# Changing a minibinder against threonine dehydrogenase

The target is threonine dehydrogenase from Pseudomonadota.

Target sequence: MKWRYSLRWKLPRTPCPGPHELVSEVVEAGQQAPESVMSRWVAGAGYAVCVDFLDERQVRRWSDERKAAVRRRNLERRVNRIAPLFADELIERELENRPDYFRGKSAW

Starting binder sequence: SMTVEEAFRILDEKEIDVHMIIDYDEEDPEFDITVTLTNENGETTTFEFVIEKGESDPDFPDVEGVDVKDPLQIIKLGQKIIVYAVAELQ

Folding the sequences together gives this model.
Amino acid sequence: MKWRYSLRWKLPRTPCPGPHELVSEVVEAGQQAPESVMSRWVAGAGYAVCVDFLDERQVRRWSDERKAAVRRRNLERRVNRIAPLFADELIERELENRPDYFRGKSAW
Amino acid sequence: SMTVEEAFRILDEKEIDVHMIIDYDEEDPEFDITVTLTNENGETTTFEFVIEKGESDPDFPDVEGVDVKDPLQIIKLGQKIIVYAVAELQ
Repeated sequence: MKWRYSLRWKLPRTPCPGPHELVSEVVEAGQQAPESVMSRWVAGAGYAVCVDFLDERQVRRWSDERKAAVRRRNLERRVNRIAPLFADELIERELENRPDYFRGKSAW
Repeated sequence: SMTVEEAFRILDEKEIDVHMIIDYDEEDPEFDITVTLTNENGETTTFEFVIEKGESDPDFPDVEGVDVKDPLQIIKLGQKIIVYAVAELQ
């Protein structure tokens, strides 16, 4: 089974869509959404959130190459933020510890 | 670390809207997540995440117990992902 959630977080100054707008989007997409989505507006922490529940035809899983690029980029961003003076060594160590992960493979 | 409340306060101060796509497939149990931050001028910044069930990364939320059929749990996951995205803006 495949799911796609499209979440739109509305700023407090932006008019918040009502529950009927959320229900309308689900109905227009032709999906059977969970009753909790169909019957109520869902609020986030300090934001109003709109939730779309899309059918599996719109779900396209990322290739190993795309996953590898994403994982490498996030590692580099994180390490450079936390320990910029040691970033090269720490990045190299992580790549060596989990080589298949950084090639885009599943952990199992 | 930044709290969820702090992250949303920063987004509000900067007038940034958030759009997030969360994709999940039971046959390949991972979340493929795209976060798009749009400022008041229409300029966008995009962050992407791949988060696997059964694997823990100390810099990402634990997704092992997330029920993908419960939108409230997906929203809470999204809030945690927003914390990471806002931290990268700083």

Every structure and effect here comes from a computer prediction of the interface, not from laboratory measurement.

## V50A

V50A is predicted to strengthen binding over the starting design. In the binder's third strand, Val50 lies against target Trp62, Lys67 and Val70. Alanine trades Val70 for Arg71, adding a hydrogen bond through its backbone. The smaller side chain may let the strand approach the target helix more closely. This variant becomes the reference, the design on which changes are made and judged until another improves on it.

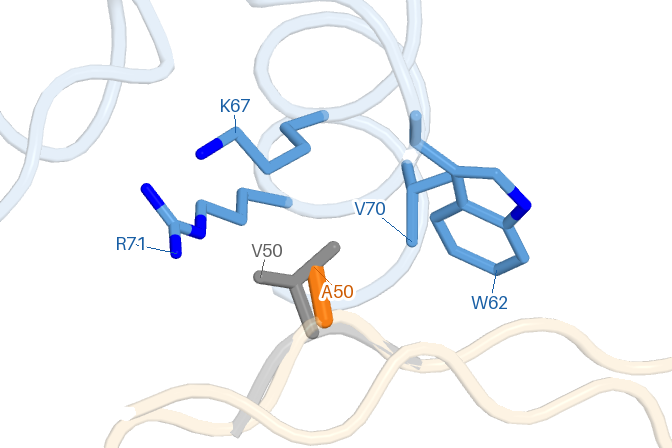
V50A with target Trp62, Lys67, Val70 and Arg71, showing the old side chain gray, the new orange and the target blue. Dashes in these pictures mark polar contacts in a single prediction; the text counts only contacts that most of the models share.

## E55I

E55I leaves computed binding about the same. This loop position exchanges a salt bridge with target Arg98 for nonpolar contact with Ala107, apparently an even trade. The reference keeps Glu55.

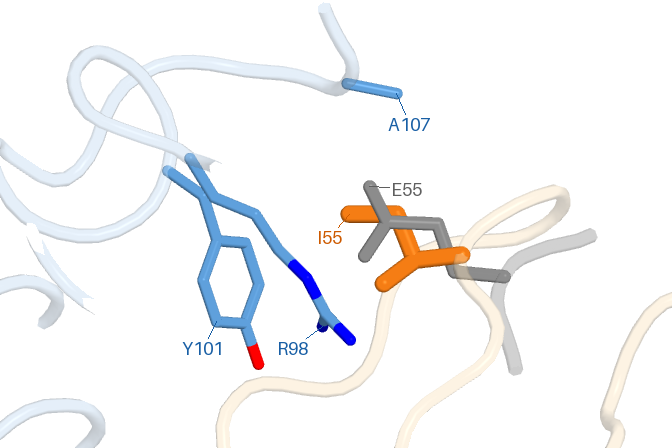
E55I with target Arg98, Tyr101 and Ala107.

## F8M/D23A/A50Q/E55K

F8M/D23A/A50Q/E55K is expected to hurt greatly and is discarded. In the binder's first strand, Ala23 loses the salt bridge to target Arg4, while loop residue Lys55 loses the one to Arg98. Binder Gln50 hydrogen-bonds to target Arg71 but restores bulk, and Met8 keeps phenylalanine's partners. Removing acids opposite arginines plausibly contributes, though no change is isolated.

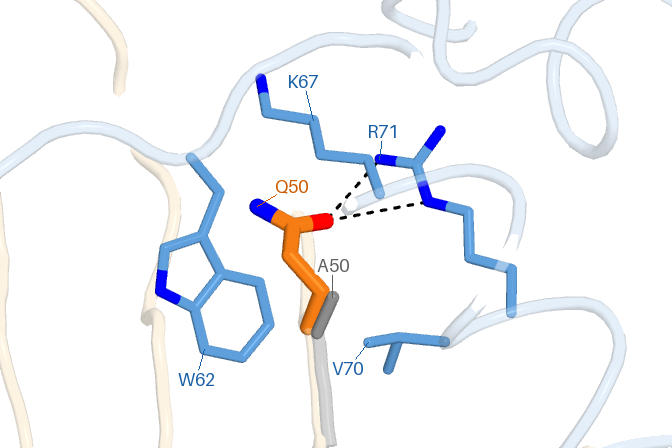
A50Q with target Trp62, Lys67, Val70 and Arg71.

## D25Y

D25Y has little predicted effect and is not kept. The first-strand tyrosine retains target Lys2 and Arg61 and also reaches Val59 and Arg60. Binder Asp32 loses its salt bridge to Arg61, however, which may offset the gain.

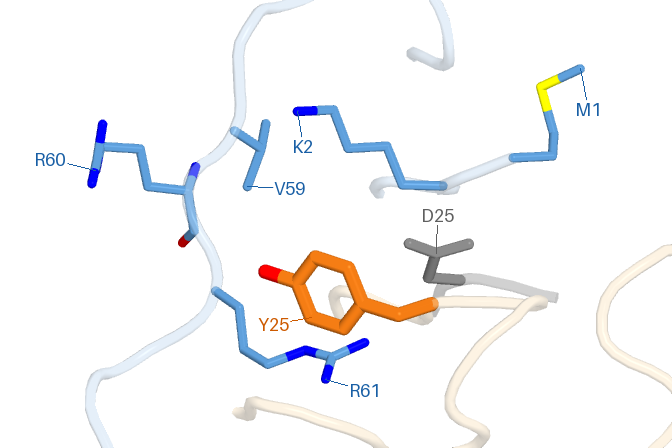
D25Y with target Lys2, Val59, Arg60 and Arg61.

## F49N

Computed binding goes down with F49N. The third-strand phenylalanine rests against target Asn74, whereas asparagine hydrogen-bonds to it, and neighboring binder Ala50 loses its packing against target Arg71. The ring may support this strand better than a small polar group does, so Phe49 stays.

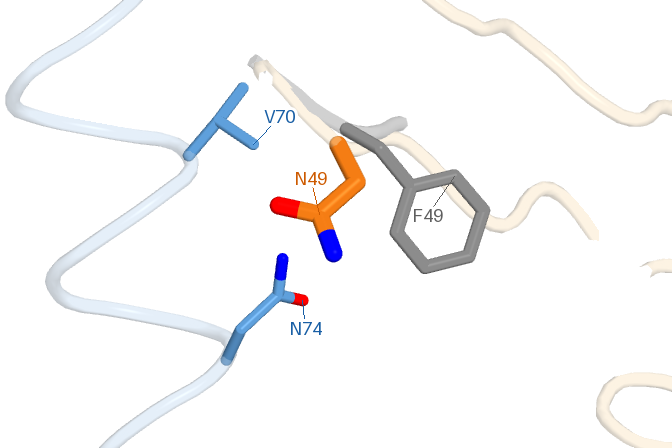
F49N with target Val70 and Asn74.

## E30L/D32E/E55I/I75V

E30L/D32E/E55I/I75V is predicted to stabilize the complex and becomes the reference. In the binder's second strand, Leu30 gives up salt bridges to target Lys67 and Arg71, while the longer Glu32 keeps its bonds to Arg61 and the Trp62 backbone and adds packing against Arg61. Binder Ile55 again meets target Ala107, and Val75, in the second helix, retains only Val49 of its hydrophobic partners. These contacts do not readily explain the gain.

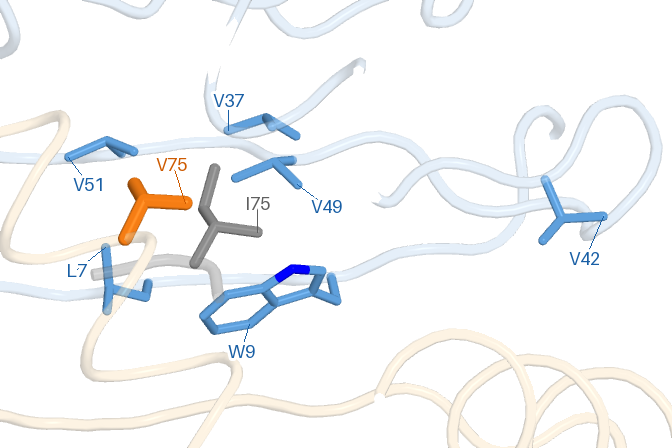
I75V with target Leu7, Val42, Val49 and Val51.

## M20L/A50D/I74L

M20L/A50D/I74L is predicted to weaken binding and is dropped. Binder Leu20 preserves backbone pairing with target Leu7 but loses methionine's packing against Leu7 and Trp9. Binder Leu74 leaves target Tyr5 and Leu7 for Trp3, and the binder shifts position. Poorer hydrophobic fit or crowding may outweigh the new salt bridge from Asp50 to target Arg71.

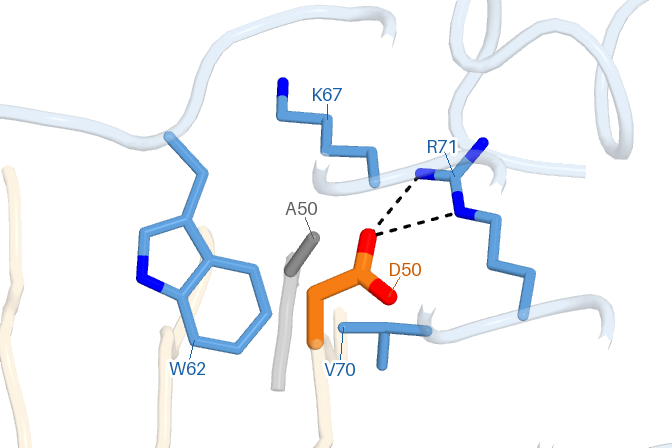
A50D with target Trp62, Lys67, Val70 and Arg71.

## V68P

Computed binding holds steady with V68P, and the reference stands. This loop residue loses contact with target Trp3 but keeps its backbone hydrogen bond to Tyr5, suggesting that the valine side chain contributes little.

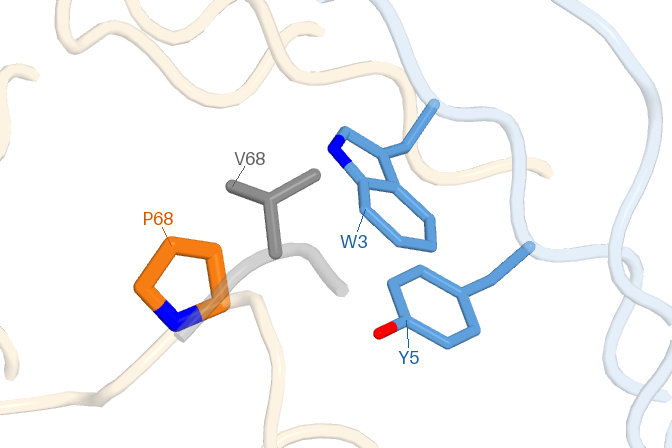
V68P with target Trp3 and Tyr5.

## F8L/H19Y/E32L/E88N

F8L/H19Y/E32L/E88N is predicted to destabilize the complex severely and is rejected. Binder Leu32 cannot reproduce glutamate's bonds to target Arg61 and Trp62, and Asn88 loses the salt bridge to target Arg81. In the first helix, Leu8 no longer reaches target Trp9, while strand residue Tyr19 keeps histidine's contacts. Lost charge pairing and aromatic packing could both contribute.

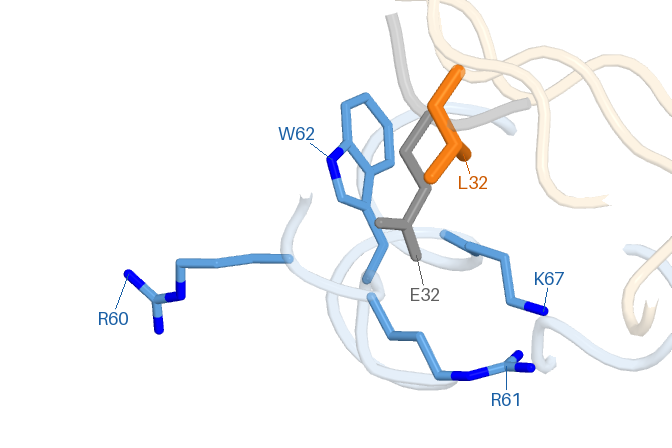
E32L with target Arg61, Trp62 and Lys67.

## D23N/E32K/A87K

With D23N/E32K/A87K, computed binding goes down sharply, so the reference is retained. No reliable bound arrangement emerges, leaving the new contacts unknown. Binder Asp23 and Glu32 pair with target Arg4 and Arg61 in the reference, so removing these acids and adding lysines probably suits this basic surface poorly.

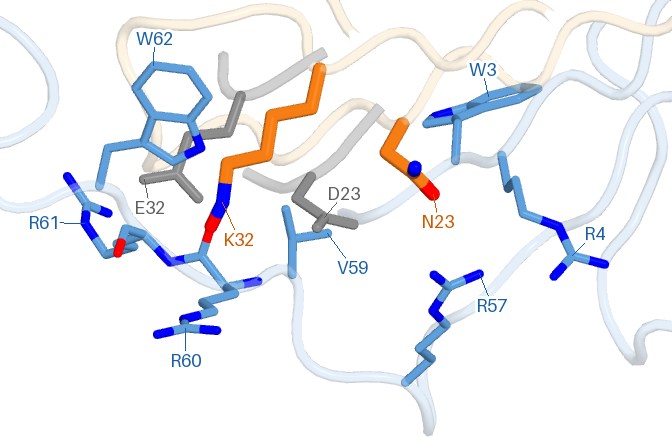
E32K and D23N with target Arg4, Val59, Arg61 and Trp62.

## E32Y/G54V/P58W

E32Y/G54V/P58W is expected to hurt and is set aside. In a binder loop, Trp58 abandons target Arg98 and Tyr101 for a broad patch including Leu75, Val79 and Leu90, while Val54 only grazes target Arg98. Binder Tyr32 stays beside target Arg61 and Trp62 without glutamate's polar bonds. The added hydrophobic contact seems unable to make up for the losses.

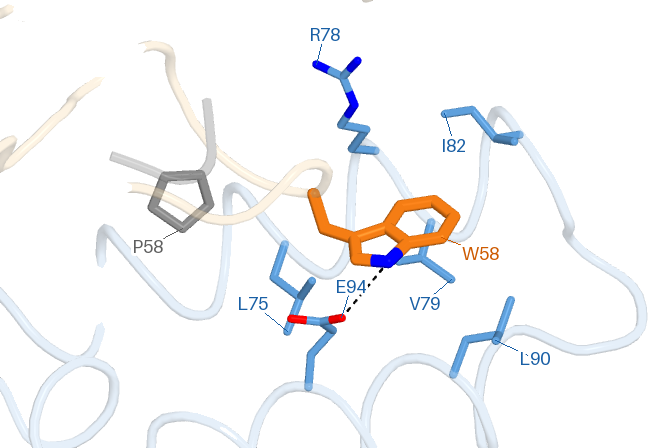
P58W with target Leu75, Val79, Leu90 and Glu94, the old binder superimposed on the new pose.

## L30D/G54N/A87L

L30D/G54N/A87L is expected to help and becomes the reference. Binder Asp30 restores salt bridges to target Lys67 and Arg71 and hydrogen-bonds to Ser106. Leu87, in the second helix, engages target Arg81 through packing and a backbone hydrogen bond, where alanine had no lasting contact. Binder Asn54 merely brushes target Trp108. Positions 30 and 87 are plausible contributors, but their effects cannot be separated.

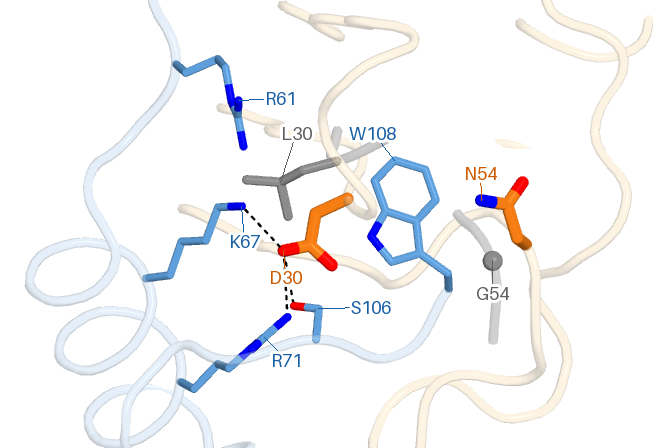
L30D and G54N with target Lys67, Arg71, Ser106 and Trp108.

## D12M

D12M is predicted to be roughly neutral and is not adopted. This peripheral first-helix position gains a backbone hydrogen bond to target Tyr47, perhaps balanced by contacts lost elsewhere with target Val37, Val49 and Tyr101.

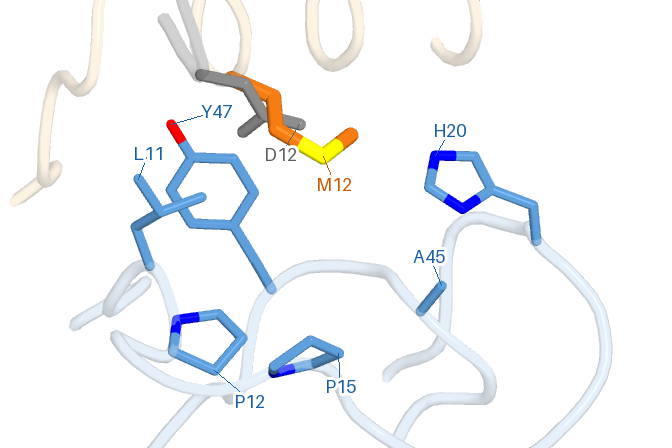
D12M with target Pro12, Ala45 and Tyr47.

## P29G/E32D/D57N/V68P

Predicted binding weakens with P29G/E32D/D57N/V68P, leaving the reference in place. Gly29 loses proline's contacts with target Ser106 and Trp108 and may loosen its loop. The other changes look milder: Asp32 forms a salt bridge with target Arg61, Asn57 retains target Tyr101, and V68P alone was neutral earlier. Glycine is therefore a suspect, though unproven.

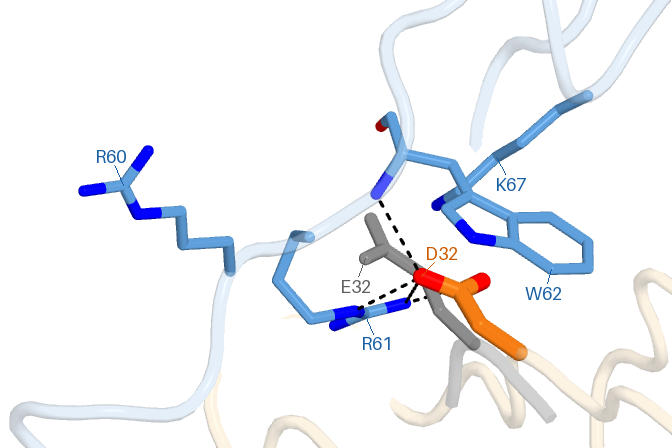
E32D with target Arg61, Trp62 and Lys67.

## E15L/A50L/D59E/V75A

E15L/A50L/D59E/V75A is predicted to weaken binding greatly and is discarded. Binder Leu50 touches more of the target helix, but the binder moves, possibly to accommodate it. Loop residue Glu59 leaves target Arg78, Arg98 and Tyr101 for Arg81. Binder Ala75 loses target Val49, and Leu15 scarcely reaches target Leu11. Any of these could share the cost.

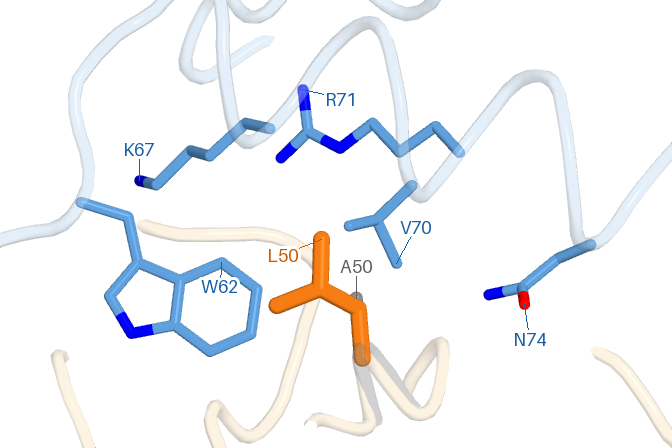
A50L with target Trp62, Val70, Arg71 and Asn74, the old binder superimposed on the new pose.

## E32D/F49Y/P71I/V75I

E32D/F49Y/P71I/V75I makes little difference to computed binding and is not carried forward. Binder Asp32 still bonds to the target Trp62 backbone, and Tyr49 still rests on target Asn74. The new isoleucines trade target Val37 and Val49 for Tyr5 and Val51. Each position broadly keeps its chemical character, which may explain the tolerance.

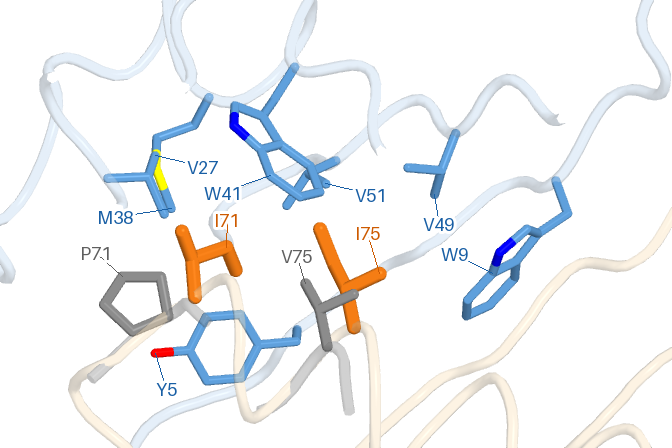
V75I and P71I with target Tyr5, Val49 and Val51.

## D17E

The complex's predicted stability is essentially unchanged by D17E. The longer first-strand side chain makes fuller contact with target Lys10 and Leu11 but forms no salt bridge, so it probably adds little. The reference keeps Asp17.

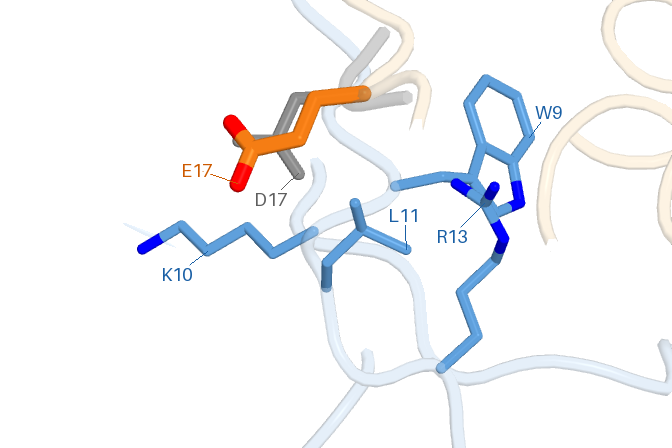
D17E with target Trp9, Lys10 and Leu11.

## H19Y/E27R/L87I

H19Y/E27R/L87I is expected to hurt badly and is rejected. The variant cannot be placed reliably, so its contacts offer no explanation. In the reference, His19 meets target Ser6 and Arg8, Glu27 meets target Arg61, and Leu87 meets target Arg81. Reversing the charge beside Arg61 may cause repulsion, but H19Y also appeared in an earlier large decline.

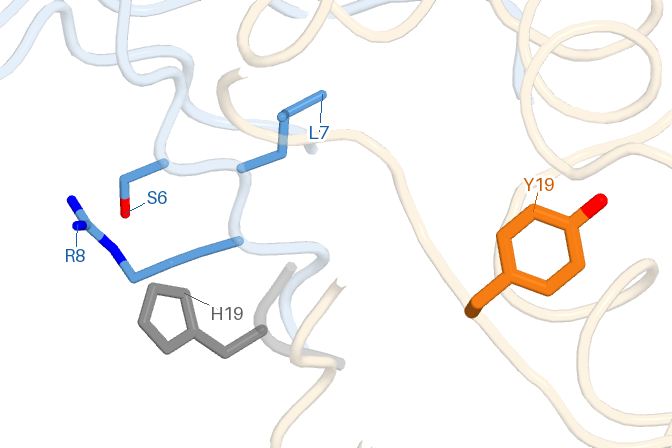
H19Y with target Ser6, Leu7 and Arg8, the variant superimposed on the earlier design's pose.

## The final design

The best design is the L30D/G54N/A87L variant, which differs from the start by E30D/D32E/V50A/G54N/E55I/I75V/A87L. Its interface is modelled confidently, and its predicted binding is far stronger than the starting design's.

Final binder sequence: SMTVEEAFRILDEKEIDVHMIIDYDEEDPDFEITVTLTNENGETTTFEFAIEKNISDPDFPDVEGVDVKDPLQIVKLGQKIIVYAVLELQ

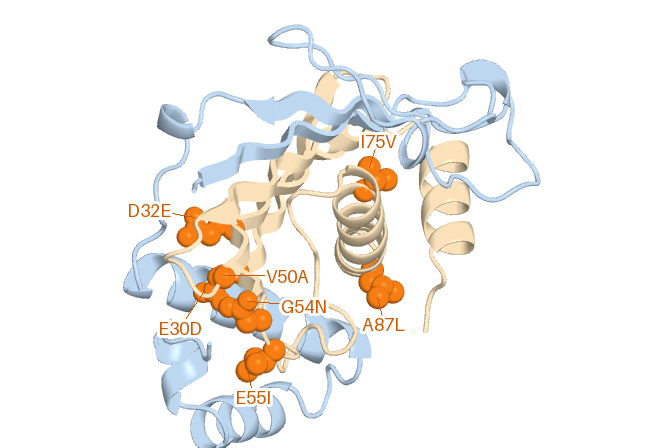
The final complex, with the target pale blue, the binder pale orange and side chains that differ from the start as orange spheres.

## What this target wants from a binder

The predictions favor a binder whose residues 18 to 26 pair backbone to backbone with target Met1 through Trp9. Hydrophobic side chains at binder positions 8, 20, 71, 74 and 75 cover the adjoining nonpolar surface.

They also favor acids facing the target's basic residues: binder position 23 opposite Arg4, 28 and 32 near Arg61, 30 opposite Lys67 and Arg71, 48 opposite Arg66 and Arg73, 59 opposite Arg78 and Arg98, and 88 opposite Arg81. This pattern, like the case for binder Pro29 and Leu87, rests on modelled contacts and combined changes.

Single changes give the clearest evidence, favoring a small alanine at binder position 50 and an aromatic ring over asparagine at 49. Less directly, the predictions argue against bulk at 50, a nonacidic residue at 32 and added positive charge near the target's arginines.